# Fitting a Nanobody to a Phenylalanine-Rich Site on an Archaeal DUF192 Protein

The target is a DUF192 domain-containing protein from Archaea; the sequence shown may be only one of its domains. The binder is a nanobody. Residues are numbered sequentially along each chain.

Target: MKITKNNKLIADKVCDCKSWKSFFGLRFRAGFKPFNAFLIHMLPDSVLDSFFVHFNFTAVWLTAQGKVLKVEKCTPNHFYAQVKSQNLVLELPANNKAGIKIGDTLFFQTAK

Starting nanobody: EVQLVESGGGLVQAGGSLRLSCVASGITISNGPMAWYRQPPGNERDWVATIILDNTAYADSVKGRFTVSRDNAKNTLYLQMNSLEPEDTATYYCWDPLRNIWGQGTLVTVSS

The site on the target is built mostly from loops, which supply R27, F28, L43, D45, S46, V47, L48, D49, F51, F52 and F79; F23 comes from a helix. It thus combines aromatic rings and aliphatic side chains with a few charged and polar groups. The structures and the verdicts on binding were all computed, each verdict being a prediction drawn from a modelled interface, and nothing was measured.

## 1. T28->N, N55->F and L98->S

This round made one replacement in each binding loop of the nanobody: T28->N in CDR1, N55->F in CDR2 and L98->S in CDR3. Predicted binding was far stronger, and all three became part of the baseline. The starting design had no reliable modelled pose, so its contacts cannot be compared. In the new model, F55 lay against the target's F23, F28 and F52, and the backbone of S98 hydrogen-bonded to Q82, while N28 had no lasting contact. An aromatic side chain plausibly suits this phenylalanine cluster, but the three effects were not separated.

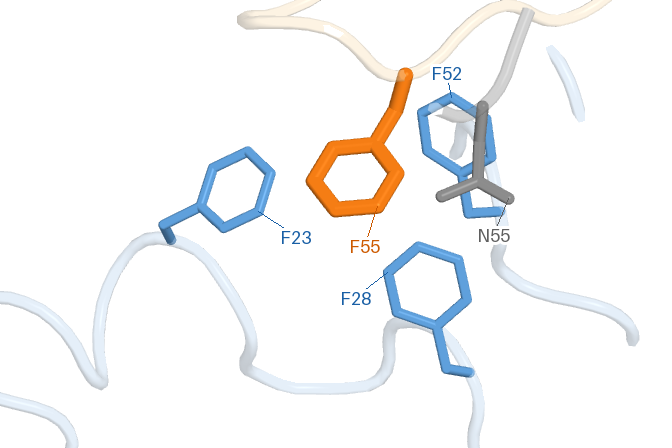
N55->F (old side chain gray, new one orange) with target residues F23, F28 and F52 in blue. These views use one predicted model apiece and draw its polar contacts as dashes; the text follows the consensus of the predictions, so the two can differ.

## 2. P97->Y

The single replacement P97->Y fell in CDR3. Predicted binding was far weaker, and the baseline kept its proline. P97 had rested against the target's F79; with tyrosine, the model no longer settled on a trustworthy pose. Tyrosine's much larger ring may have been hard to accommodate here, though without a dependable pose that remains a guess.

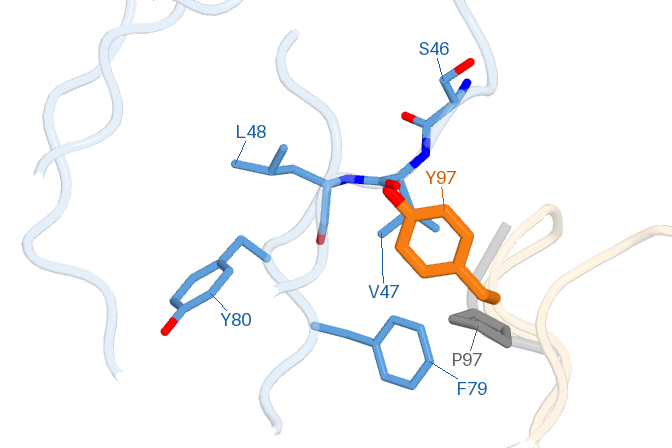
P97->Y laid onto the earlier design's pose, with target residues S46, V47, L48, F79 and Y80.

## 3. P33->R and T56->G

P33->R in CDR1 was paired with T56->G in CDR2. Predicted binding was stronger, and both replacements joined the baseline. P33 had touched the target's F79. R33 instead formed a salt bridge with D49 and hydrogen bonds to S46 and to the backbone of V47, despite sitting near the like-charged R27. Residue 56 stayed at the fringe of F52 before and after. The opposite charges of R33 and D49 offer a likely reason for the gain, although the pair was not tested apart. Nearby contacts also shifted: the binder's A35 now met F79, L53 met F24 and A57 met F51, while W47, T50 and I52 each lost a contact.

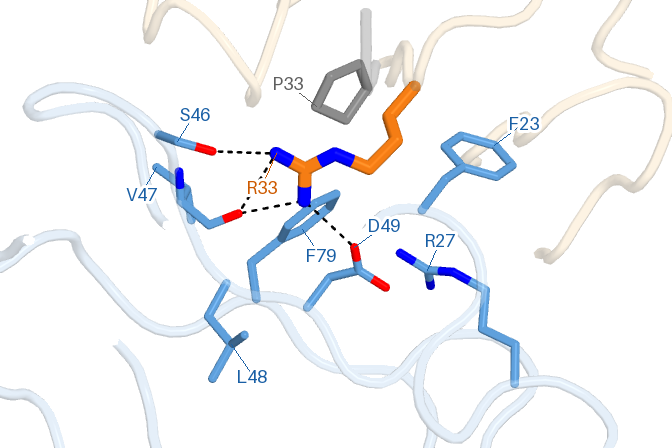
P33->R with target residues F23, R27, S46, V47, L48, D49 and F79.

## 4. A35->D and P97->I

A35->D in CDR1 came together with P97->I in CDR3. Predicted binding was far weaker, so neither was kept. In the baseline, both A35 and P97 lay against the target's F79, and P97 also shared a backbone-to-backbone hydrogen bond with V47. The variant gave no reliable pose. A charged aspartate is a poor match for a phenylalanine ring, which may have contributed, but the round cannot divide the blame.

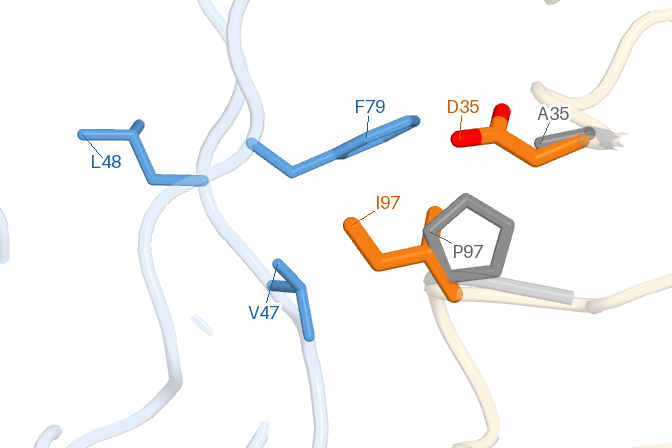
A35->D and P97->I laid onto the earlier design's pose, with target residues V47, L48 and F79.

## 5. T50->V

One CDR2 residue changed here, T50->V. Predicted binding was stronger, and V50 entered the baseline. T50 had touched the target's F51; V50 kept that contact and added one with F79. Valine is close to threonine in size but lacks its hydroxyl group, so the likely benefit was a less polar surface facing two phenylalanines.

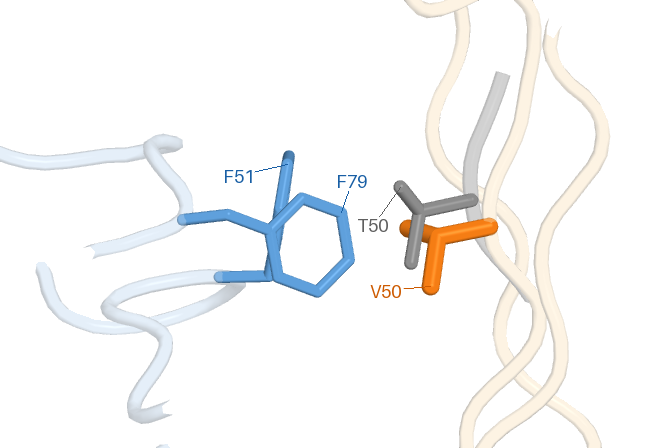
T50->V with target residues F51 and F79.

## 6. V50->W

The same position changed again, this time V50->W. Predicted binding was far weaker, and valine stayed. The baseline's contacts with the target's F51 and F79 could not be traced in the variant, whose modelled pose was unreliable. Tryptophan is nonpolar enough for such neighbors, so its bulk is the likelier problem.

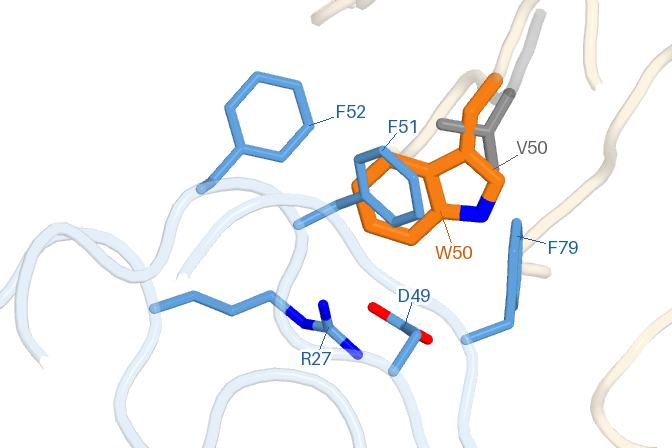
V50->W with target residues R27, D49, F51, F52 and F79.

## 7. N28->T, R33->P and R99->H

Two CDR1 replacements, N28->T and R33->P, were joined by R99->H in CDR3. Predicted binding was far weaker, and the baseline was unchanged. P33 had no lasting contact, so the salt bridge to the target's D49 and the hydrogen bonds to S46 and the V47 backbone were gone. The binder's A35 also lost F79. Residue 28 touched nothing steadily in either version, and residue 99 remained only marginally near D45. The loss of arginine's charge is the most visible change, though not an isolated one.

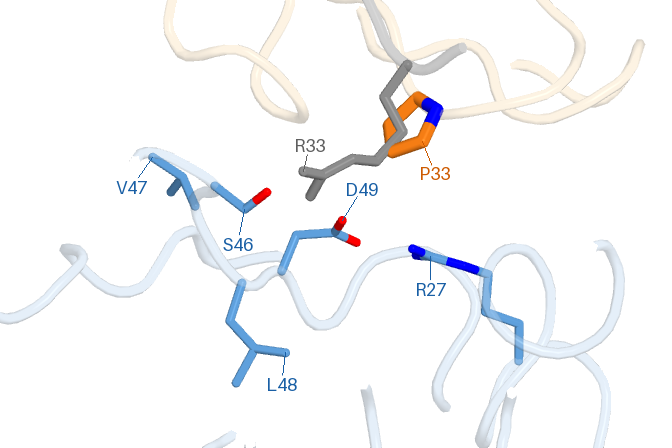
R33->P with target residues R27, S46, V47, L48 and D49.

## 8. V50->L, G56->L and P97->I

V50->L and G56->L in CDR2 were combined with P97->I in CDR3. Predicted binding was about the same, and the baseline stood. L50 kept the target's F51 and F79 and reached F52 too. I97 preserved the backbone pairing with V47 and the contact with F79, adding side-chain contact with V47. L56 still only grazed F52. Elsewhere, the binder's W47 gained F79 and N100 gained V47, while A35 lost F79. These gains and losses may have offset one another.

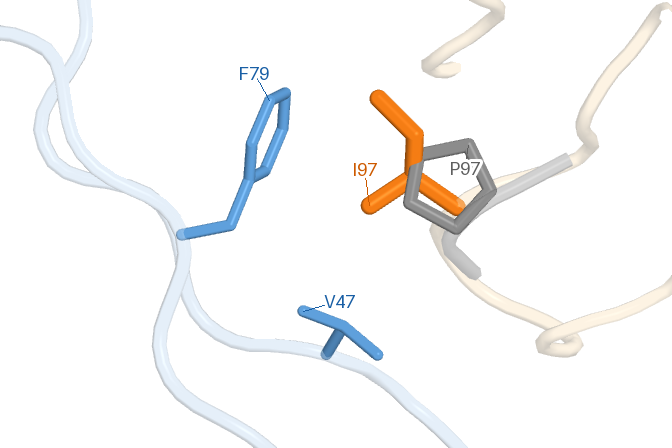
P97->I with target residues V47 and F79.

## 9. F55->M, G56->K and A57->I

Three neighboring CDR2 residues changed: F55->M, G56->K and A57->I. Predicted binding was essentially unchanged, and none was carried forward. M55 covered the target's F28 and F52 as F55 had, I57 kept F51 and F52, and K56 stayed peripheral to F52. The binder's N100 gained V47, while I52 lost R27. Methionine and isoleucine are both nonpolar, which may be why the phenylalanine contacts survived.

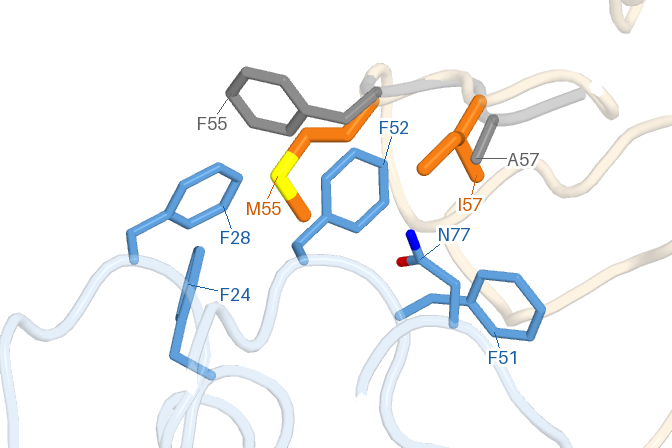
F55->M and A57->I with target residues F24, F28, F51, F52 and N77.

## 10. R33->N

R33->N was the only replacement, in CDR1. Predicted binding was far weaker, and arginine remained in the baseline. N33 made only slight contact with the target's D49, in place of the salt bridge and the hydrogen bonds to S46 and the V47 backbone. The binder's A35 lost F79 as well. Asparagine is polar but shorter and uncharged, so polarity alone was probably not enough here.

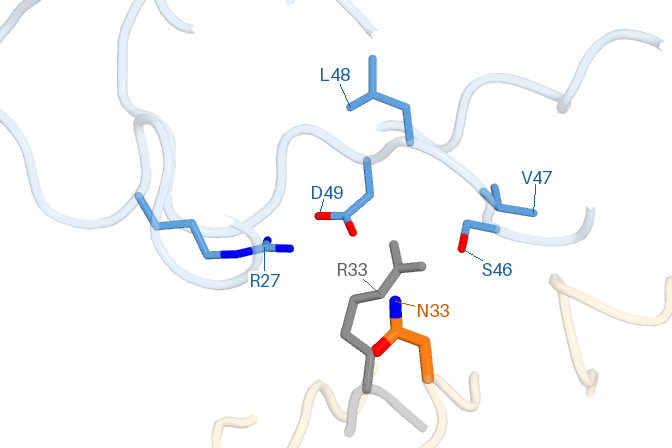
R33->N with target residues R27, S46, V47, L48 and D49.

## 11. F55->M

F55->M, in CDR2, was now made alone. Predicted binding did not change appreciably, and F55 was retained. Either side chain rested against the target's F28 and F52, and the binder's W47 gained F79. Methionine's nonpolar chain seems able to stand in for the aromatic ring.

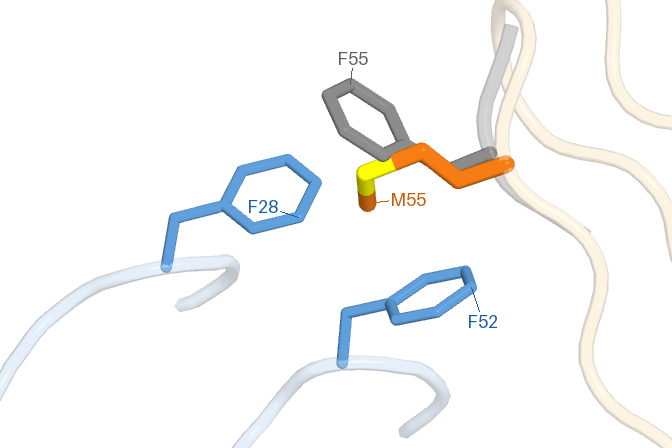
F55->M with target residues F28 and F52.

## 12. G56->A

In CDR2, G56->A added a single methyl group. Predicted binding held level, and glycine stayed in the baseline. Both residues lay at the edge of the target's F52 with little real contact, which fits the lack of effect.

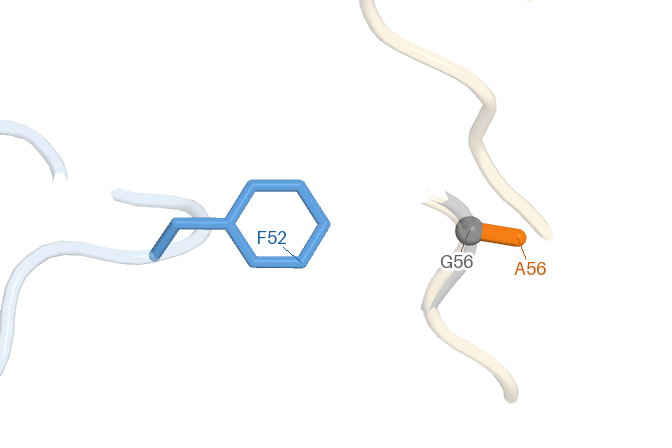
G56->A with target residue F52.

## 13. L53->H and P97->R

L53->H in CDR2 accompanied P97->R in CDR3. Predicted binding was far weaker, and both were dropped. L53 had covered the target's F23, while P97 had touched F79 and paired through its backbone with V47. No dependable pose emerged for the variant. Both replacements put more polar side chains beside phenylalanines, a plausible but unseparated cause.

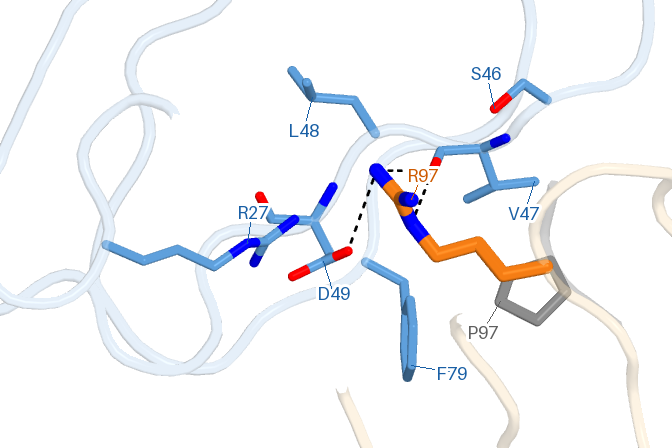
P97->R with target residues R27, S46, V47, L48, D49 and F79.

## 14. G32->A, R33->P and A57->S

G32->A and R33->P in CDR1 were made with A57->S in CDR2. Predicted binding was far weaker, leaving the baseline as it was. P33 met the target's F79 but lacked arginine's links to S46, V47 and D49. S57 kept F52 and lost F51; residue 32 made no steady contact either way. The binder's A35 lost F79, W95 lost V47, and P97 lost its backbone bond to V47. New contacts from W47 to N77, I52 to F51 and the S98 backbone to Q82 evidently did not compensate.

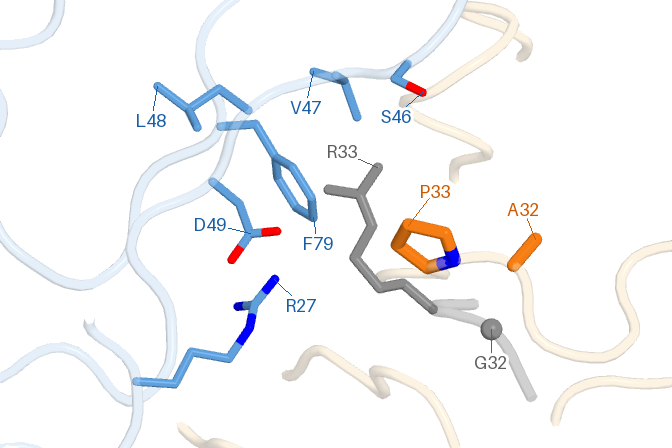
G32->A and R33->P with target residues R27, S46, V47, L48, D49 and F79.

## 15. G56->K, P97->T and N100->T

G56->K in CDR2 was grouped with P97->T and N100->T in CDR3. Predicted binding was far weaker, and no replacement was kept. Yet T97 retained both the backbone pairing with the target's V47 and the contact with F79, and K56 stayed marginal to F52. T100 exchanged N100's contact with D45 for a hydrogen bond to that residue's backbone. These contacts do not explain so large a drop.

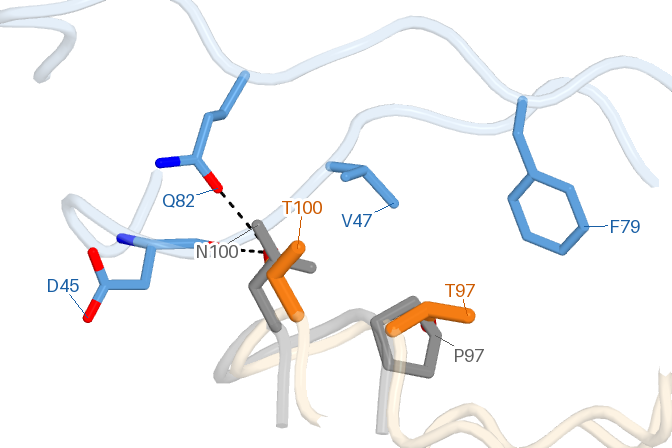
P97->T and N100->T with target residues D45, V47, F79 and Q82.

## 16. L53->K and W95->Y

L53->K in CDR2 was coupled with W95->Y in CDR3. Predicted binding was weaker, and the baseline held. L53 had lain against the target's F23; K53 came only marginally near F24. W95 had covered V47 and F79, whereas Y95 kept just a slight contact with V47. Lysine's charge and tyrosine's smaller, more polar side chain may both have cost nonpolar contact, in unknown proportion.

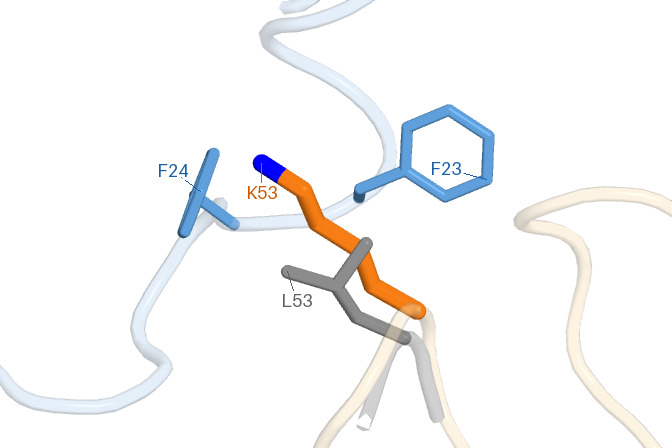
L53->K with target residues F23 and F24.

## The resulting design

The best design overall was the baseline set in round 5, carrying N28, R33, V50, F55, G56 and S98. Its predicted binding was far stronger than the start's, with moderate confidence in the modelled interface.

Final nanobody: EVQLVESGGGLVQAGGSLRLSCVASGINISNGRMAWYRQPPGNERDWVAVIILDFGAYADSVKGRFTVSRDNAKNTLYLQMNSLEPEDTATYYCWDPSRNIWGQGTLVTVSS

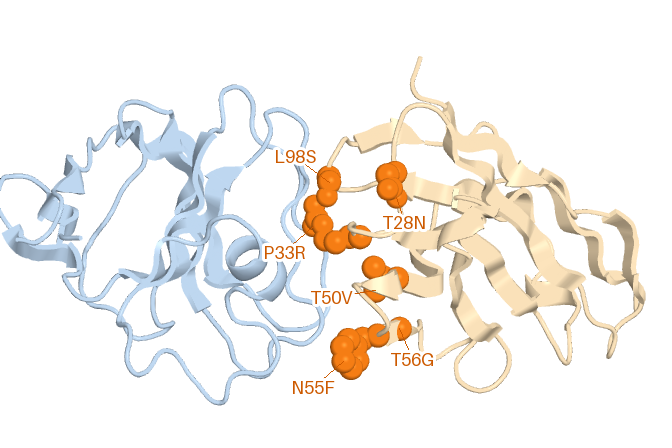
The whole final complex, with the target pale blue, the binder pale orange and the side chains that differ from the start shown as orange spheres.

## What this target wants from a binder

The predictions favor a mostly nonpolar surface with one well-placed positive charge. At binder position 33, arginine answered the target's D49, S46 and V47; asparagine alone was far weaker, and proline did no better within its combinations. At position 50, a compact aliphatic side chain suited F51 and F79: valine improved on threonine, leucine was tolerated in a combination, and tryptophan was not.

Position 55 needs a nonpolar side chain against F28 and F52, and phenylalanine and methionine served about equally. Position 97 favored proline beside V47 and F79. Isoleucine passed in one combination and failed in another, tyrosine alone was far weaker, and arginine and threonine appeared only in losing groups.

The evidence is less direct for L53 against F23, W95 against V47 and F79, and A35 against F79, since their replacements always came in company. Keeping them nonpolar is the cautious choice. Position 56, at the edge of F52, offers little: alanine alone changed nothing.

What to avoid, then, is giving up the charge at 33, placing large rings at 50 or 97, and, more tentatively, setting polar or charged groups against the phenylalanines.